Changes to a minibinder against an MmcQ/YjbR family protein

The starting design was an 82-residue helical minibinder, set against a bacterial MmcQ/YjbR family DNA-binding protein. All structures and outcomes here are computed, and no claim about binding was checked by experiment.

Target: MDKQQLLDYCLMKPGSEQDYQSDWQADRVRVAEKMFALIGEAYGRPVISLKCGIELAEQLRDRHAEIIPGYYLNKAHWNSVYLDGALPDSQFYQLIDISYQLVVAGLSKKKRQELGI

Starting design: QSKYEEMSEEELNRRLDRVIRFRERHGVRLPPPMLRKLEEILRARKPTRESREARVAVLESFYAIHADDEEEEEEEERRRRQ

The two are predicted to dock like this:
């Protein structure tokens, strides 16, 4: 999986904004100032870190060697996914969608209205 | 970013305590430069100008990716206390 393709996909999400976090050596992607993706490294390998419901996060880790507990983040709610593994591109896009929707679901009705989402 | 530079010493230390508690509870990793700054801060007995700058840098960096989770946890704790 290509890092720029993932970043481009994240940025197609309504209200998404990206910046670079130099202390973390990672690209942060947010909606309404809330992070849904962090693209950096874990164990010297490129990863995308994504928010996930606790039960699904555990199931994904059990089924996919490429999916590990969130490297920098709360390991119950975040997975890190190796870009250089065998995971299909479509799976990455689905995981991004899940993370984005979880974060959006936590926004106030007023905030969703302000962003048109 | 600049909001931490304007905080009182008391508020900076209160925020730093929250970061330490969150890290201990969840086992989150810090980048090595930030971890070194945090360890220096914890060894300091008395706030200085150098310690203040390090505390601000650690807070800015930590909250850059942990703000949402940490704030949600603090809100949940507040609700439990009523």
């Amino acid at each position: 999986m290509d890092k720029q393709q993932l970043l481009d996909y994240c940025l197609m999400k309504p209200g998404s904004e990206q910046d670079y976090q130099s202390d973390w050596q990672a690209d942060r992607v947010r909606v309404a100032e809330k992070m849904f993706a962090l693209i950096g490294e874990a164990y010297g390998r490129p990863v995308i870190s994504l928010k996930c419901g606790i039960e699904l996060a555990e199931q994904l880790r059990d089924r996919h060697a490429e999916i590990i507990p969130g490297y920098y983040l709360n390991k119950a709610h975040w997975n890190s996914v190796y870009l250089d593994g065998a995971l299909p591109d479509s799976q990455f896009y689905q995981l991004i969608d899940i993370s984005y929707q979880l974060v959006v679901a936590g926004l106030s009705k007023k905030k969703r209205q302000e962003l048109g989402i | 970013q600049s909001k931490y530079e304007e905080m009182s010493e008391e508020e900076l230390n209160r925020r730093l305590d929250r970061v330490i508690r969150f890290r201990e509870r969840h086992g989150v990793r810090l980048p090595p430069p930030m971890l070194r700054k945090l360890e220096e801060i914890l060894r300091a007995r008395k706030p200085t100008r150098e310690s203040r700058e390090a505390r601000v840098a650690v807070l800015e960096s930590f909250y850059a990716i942990h703000a949402d989770d940490e704030e949600e946890e603090e809100e949940e704790e507040r609700r439990r206390r009523q």

The binder's loop after helix 1 lay along the target's Tyr71 to Asn74, with binder Pro31 and Met34 reaching the target's Trp24. From helix 3, Ile65 and His66 rested on the target's Trp24 and Leu73, while Asp68 and Asp69 paired with the target's Lys34 and Lys51. Each step changed the parent sequence, meaning the best design up to then, and was compared with it.

Step 1 made V28I and M34L. Val28 had touched the target's Leu73, and Met34 the target's Trp24. The result was a predicted gain, and it became the parent sequence. Both new residues kept those partners, binder Leu30 joined in at Trp24, and binder Glu71 and Glu72 formed salt bridges with the target's Lys34 and Lys51. The new side chains may have fitted these hydrophobic surfaces better, though neither was tested alone.

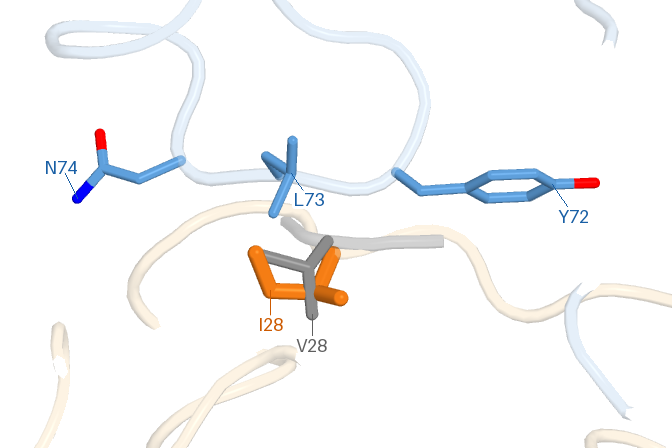
V28I beside the target's Tyr72, Leu73 and Asn74, with the old side chain gray, the new one orange and target residues blue. The close-ups each come from a single predicted structure, whose polar contacts are dashed; only those that persist from model to model count as bonds in the text.

Step 2 combined G27E, P31F and E71Y. Gly27's backbone had hydrogen-bonded to the target's Lys75, Pro31 had sat against the target's Trp24 and Tyr72, and Glu71 had paired with the target's Lys34. Predicted binding was much weaker. Glu27 and Tyr71 found no lasting partners, and although Phe31 also reached the target's Leu38, the binder shifted. The bulky ring may have displaced the loop.

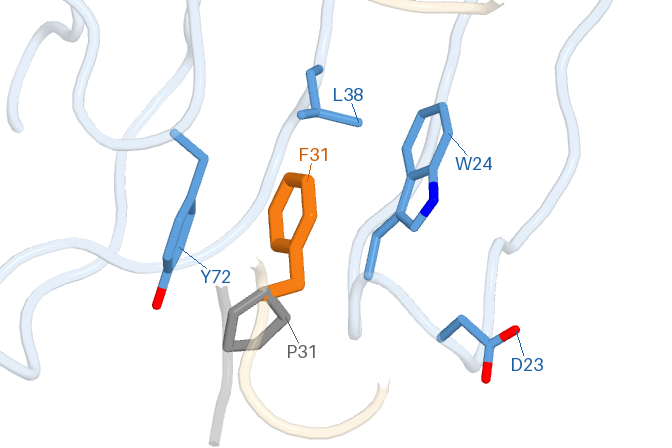
P31F with the target's Asp23, Trp24, Leu38 and Tyr72.

Step 3 tried L30Q, A64S and E72Y. Leu30 had leaned on the target's Trp24, Ala64's backbone had bonded to the target's Arg28, and Glu72 had paired with the target's Lys51. The variant ranked far lower. Ser64 added a hydrogen bond to the target's Gln21, but Gln30 left Trp24 and Tyr72 of the binder held nothing. A polar amide was probably a poor substitute for leucine against the tryptophan ring.

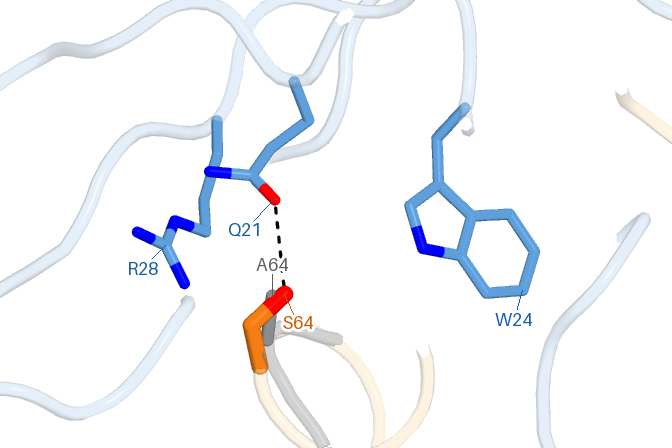
A64S with the target's Gln21, Trp24 and Arg28.

In step 4, A64E and D68M replaced the alanine bonded to the target's Arg28 and an aspartate that engaged the target's Lys34 and Met35 backbone. A large predicted loss followed. Glu64 made a salt bridge with Arg28, but Met68 had no stable contact and several loop contacts vanished. The new charge pair apparently could not replace the old anchor.

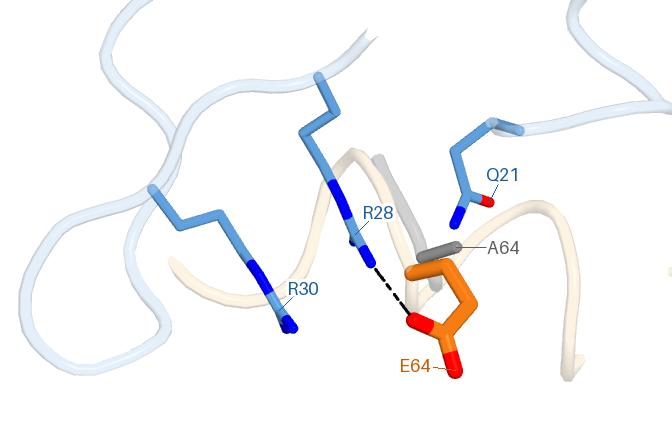
A64E with the target's Gln21, Arg28 and Arg30.

Step 5 introduced I28P, R29P and S61F. Ile28 had touched the target's Leu73. Arg29 had lain against the target's Tyr71 and Tyr72, hydrogen-bonding to Tyr43 and the Tyr71 backbone, and Ser61 had bonded to the target's Asp23 and Trp24. This was a far poorer predicted binder. The pose moved, Pro28 lost contact, Pro29 kept only Tyr72, and Phe61 traded hydrogen bonds for aromatic packing. Adjacent prolines likely restricted the loop's shape.

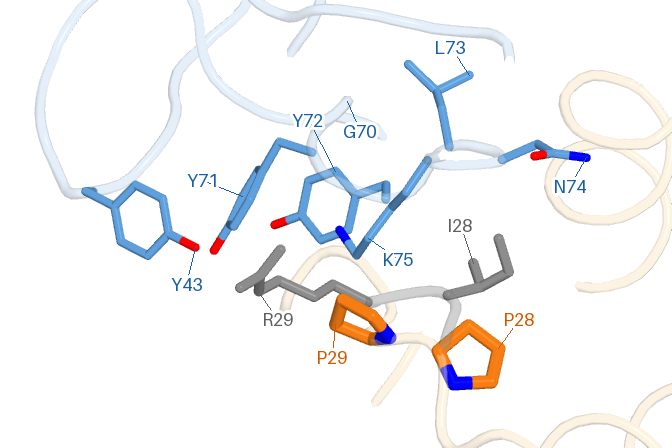
R29P and I28P with the target's Tyr43 and Gly70 through Lys75.

Step 6 brought R29W, D68Q and D69L. Arg29 had engaged the target's tyrosines, Asp68 the target's Lys34, and Asp69 had started out bonded to the target's Lys51 and Trp78. The changes were predicted to destabilize the complex greatly. Trp29 lay against the target's Lys75 instead, Gln68 only grazed Lys34, and Leu69 was unengaged. Removing acids opposite lysines probably compounded the loss at the tyrosines.

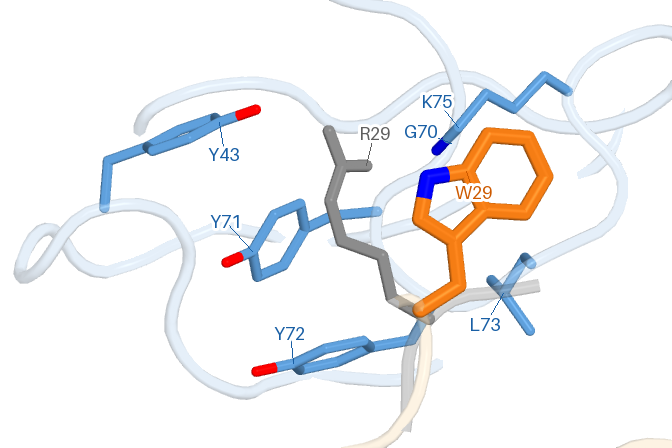
R29W with the target's Tyr43, Tyr71, Tyr72 and Lys75.

Step 7 paired S61N with D68T, altering the serine at the target's Asp23 and Trp24 and the aspartate at the target's Lys34. Predicted binding fell sharply. Asn61 bonded to the target's Gln21 and Arg28 instead, and Thr68 merely brushed Lys34 and Lys51. Polarity alone seemed insufficient, since asparagine is longer than serine and threonine lacks aspartate's charge.

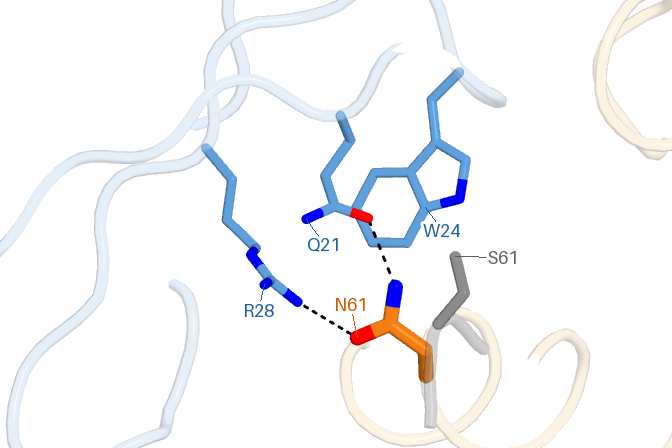
S61N with the target's Gln21, Trp24 and Arg28, the old binder overlaid on the new pose.

Step 8 made D68V and E71A, replacing acids that had both paired with the target's Lys34. The design ranked lower. Val68 still rested against the lysine, while Ala71 made no contact. The missing charge attraction was the likely cost, perhaps softened by valine's packing.

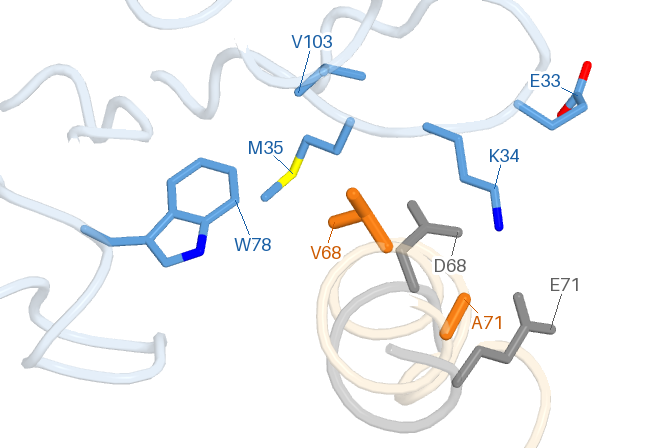
D68V and E71A with the target's Glu33, Lys34, Met35 and Trp78.

Step 9 tested F22Y and I65V. Phe22 had no regular partner, whereas Ile65 sat among the target's Trp24, Met35, Leu38 and Leu73. The pair gave a predicted gain and was carried forward. Val65 kept all those neighbours, Tyr22 skimmed the target's Asn74, and binder Pro33 and Lys37 reached the target's Gln25 and Asp23. The smaller valine may have let the binder settle differently, though Tyr22 could have contributed. Binder Glu71 lost its salt bridge, which suggested that bridge was dispensable.

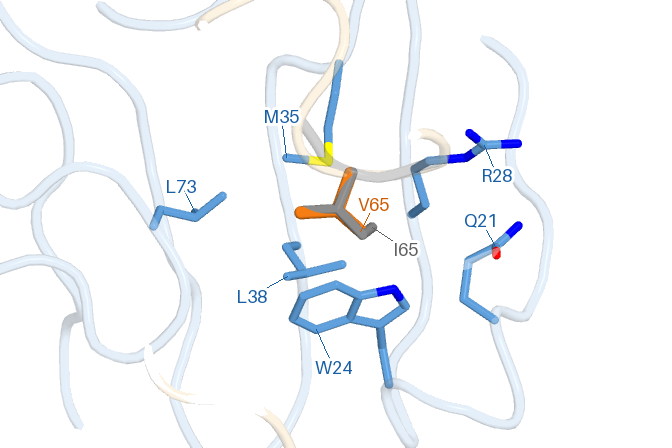
I65V with the target's Trp24, Met35, Leu38 and Leu73.

Step 10 shortened two glutamates, E9D and E73D, neither of which had held the target. Predicted binding was far weaker. Asp73 hydrogen-bonded to the target's His77, while binder Leu30 and Leu34 came off the target's Trp24. Aspartate favors helices less than glutamate does, but the contacts did not explain how these changes caused the rearrangement.

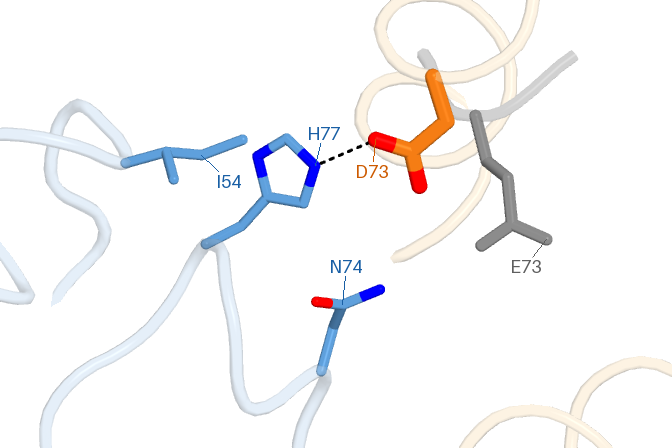
E73D with the target's Ile54, Asn74 and His77, the old binder overlaid on the new pose.

Step 11 combined G27R, I41V and S51Q. Only Gly27 had touched the target, through its backbone bond to Lys75. The outcome was a large predicted loss. Arg27 scarcely met Lys75, the other new residues stayed off the interface, and binder Leu30 and Leu34 again left the target's Trp24. A change within the binder's helices may have disturbed the fit, but none was isolated.

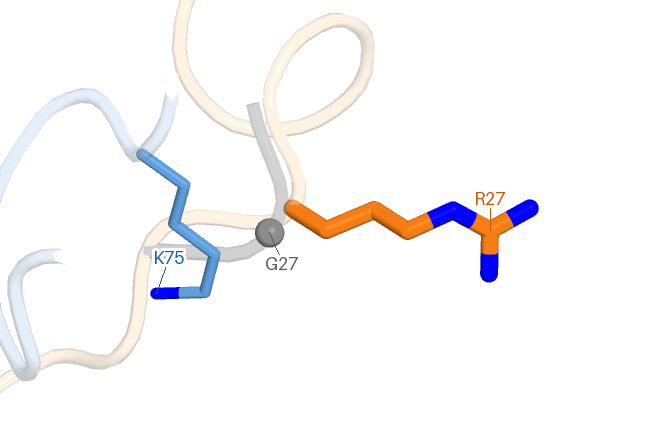
G27R beside the target's Lys75.

In step 12, R29V and A64D replaced the arginine on the target's tyrosines and the alanine at the target's Arg28. The variant was a much poorer predicted binder. Val29 retained only the target's Tyr72, Asp64 made no lasting contact, and binder Val65 slipped from the target's Leu38 and Leu73. Valine probably lacked the reach to span the tyrosines, and position 64 may have had little room for anything beyond alanine.

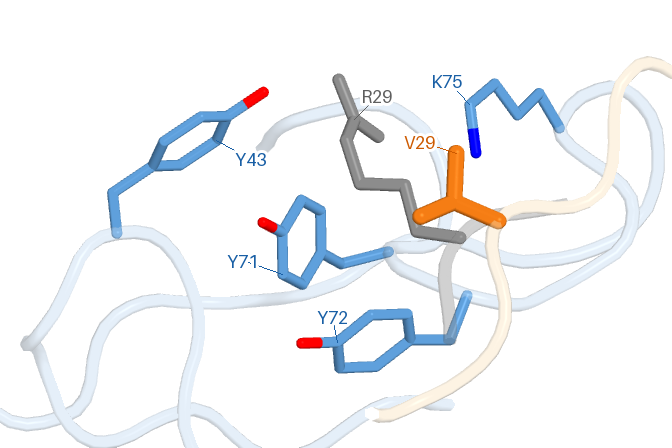
R29V with the target's Tyr43, Tyr71, Tyr72 and Lys75.

Step 13 tried H26N and P31L. His26 had hydrogen-bonded to the target's Asn74, and Pro31 had rested on the target's Trp24 and Tyr72. The design ranked much lower. Asn26 lost that bond, and although Leu31 kept proline's partners and added the target's Gln25, binder Gly27 and Arg29 lost their bonds to Lys75 and Tyr71 of the target. Proline may have been holding the loop in shape.

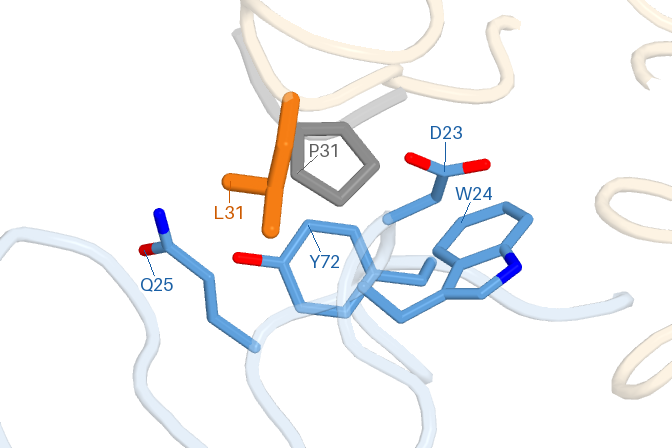
P31L with the target's Asp23, Trp24, Gln25 and Tyr72.

Step 14 placed arginines with E6R, G27R and E40R. The glutamates had been off the interface, and Gly27 had bonded to the target's Lys75. The changes were predicted to stabilize the complex, and the variant became the parent sequence. Arg27 kept the backbone bond, while Arg6 and Arg40 touched nothing on the target. The contacts offered no explanation, though a less negative overall charge may have helped. G27R had also been in step 11, so it could not alone account for that loss.

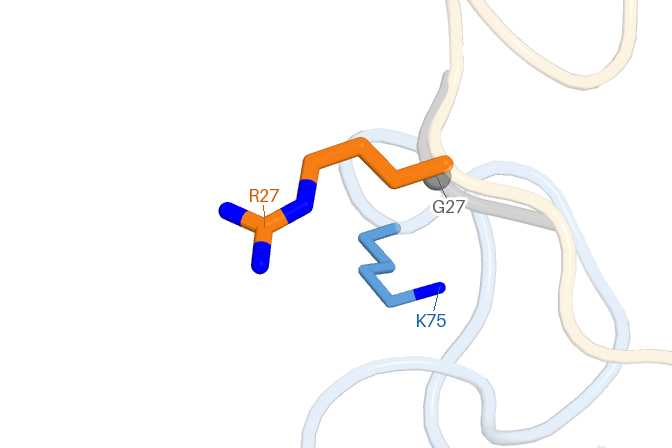
G27R next to the target's Lys75.

Step 15 made I28L, L34E and D68Y. Ile28 had touched the target's Leu73, Leu34 the target's Asp23 and Trp24, and Asp68 the target's Lys34 and Met35. Predicted binding dropped steeply. No reliable placement of the binder emerged, so new contacts could not be read. Putting an acid beside Asp23 while removing one from Lys34 was plausibly unfavorable at both sites.

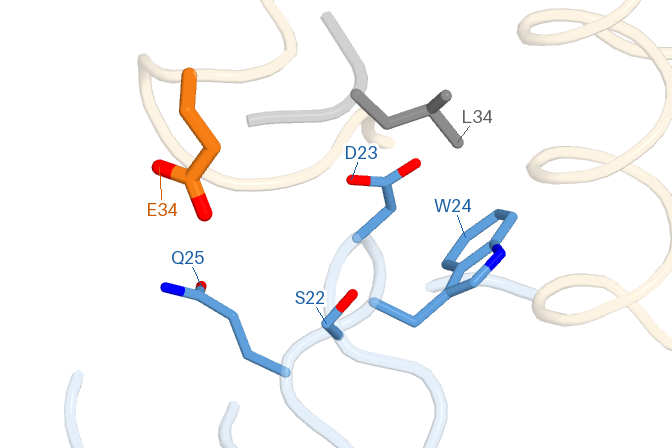
L34E with the target's Ser22 through Gln25, the variant overlaid on the earlier design's pose.

Step 16 introduced H26N, R27P and H66I. His26 by now only skimmed the target's Asn74 and Lys75, and Arg27 bonded to Lys75. His66 had lain against the target's Trp24 and Leu73 and bonded to its Tyr72 backbone. This gave a predicted loss. Asn26 and Pro27 made no contact, Ile66 kept only Trp24, and binder Arg29 lost its hydrogen bonds. Isoleucine cannot supply histidine's side-chain bond, and proline may have distorted the loop.

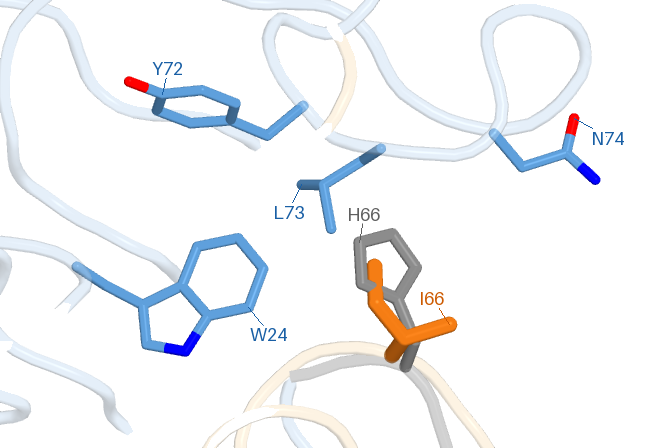
H66I with the target's Trp24, Tyr72, Leu73 and Asn74.

Step 17 paired R29Y, at the target's tyrosines, with L30I, at the target's Trp24. The variant was a poorer predicted binder. Tyr29 preserved contact with the target's Tyr71 and Tyr72 but not Tyr43, Ile30 hardly reached Trp24, and binder Asp68 and Asp69 lost hydrogen bonds. The retained packing may explain why this loss was milder than those in other steps that changed position 29.

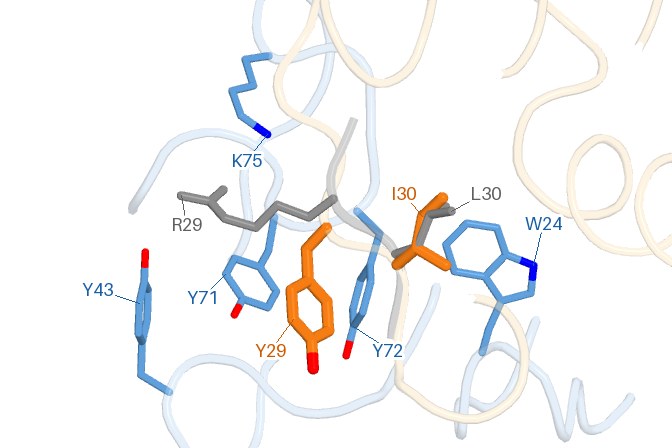
R29Y and L30I with the target's Trp24, Tyr43, Tyr71 and Tyr72.

Step 18 made R49P and E73D, at helix 3 positions with no regular target contact. Predicted binding was essentially unchanged, and the parent sequence stayed. Neither new residue engaged the target, and binder Glu72 lost its salt bridge to the target's Lys51 at no evident cost. Tolerance of E73D here cast suspicion on E9D in step 10, although the parent sequences differed.

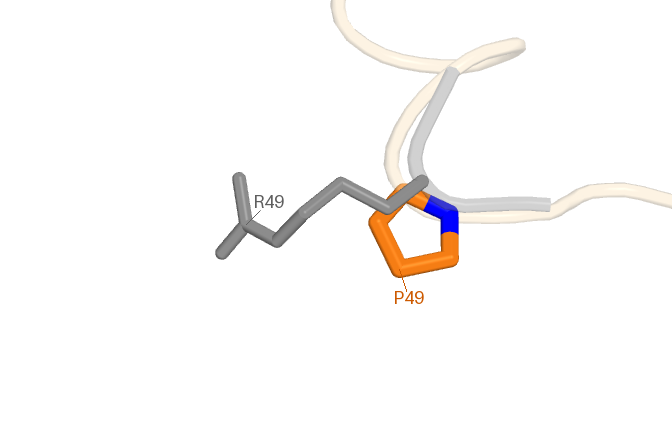
R49P, with no target residue near enough to draw.

The best design came from step 14 and carried E6R, F22Y, G27R, V28I, M34L, E40R and I65V. It ranked far higher than the start, with a confidently predicted interface.

Final design: QSKYERMSEEELNRRLDRVIRYRERHRIRLPPPLLRKLERILRARKPTRESREARVAVLESFYAVHADDEEEEEEEERRRRQ

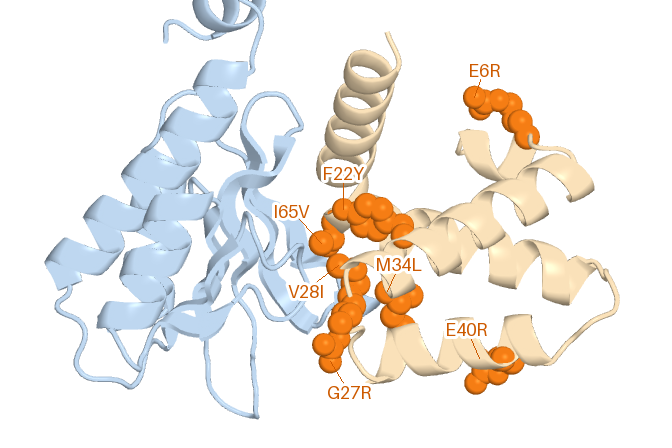
The whole final complex, with the target pale blue, the binder pale orange and side chains that differ from the start as orange spheres.

The predictions favored a binder that surrounded the target's Trp24 and Leu73 with modest hydrophobic side chains: Ile28, Leu30, Pro31, Leu34 and Val65, with His66 adding both packing and a hydrogen bond. They favored arginine at binder position 29, long enough to lie along the target's Tyr71 and Tyr72 and bond to its Tyr43. On helix 3 they favored small residues, Ser61 at the target's Asp23 and Ala64 at its Arg28, and acids facing its lysines. Asp68 had the strongest support among these, since every variant replacing it ranked lower, whereas the salt bridges of binder Glu71 and Glu72 appeared expendable.

Because changes always came in groups, these preferences remained inferences. The predictions disfavored extra prolines in the binding loop, bulkier residues at 31, 61 or 64, polar residues at 30 or 34, and loss of the charge at 68. A new hydrogen bond or salt bridge did not make up for disturbing the contacts around the target's Trp24, tyrosines and Lys34.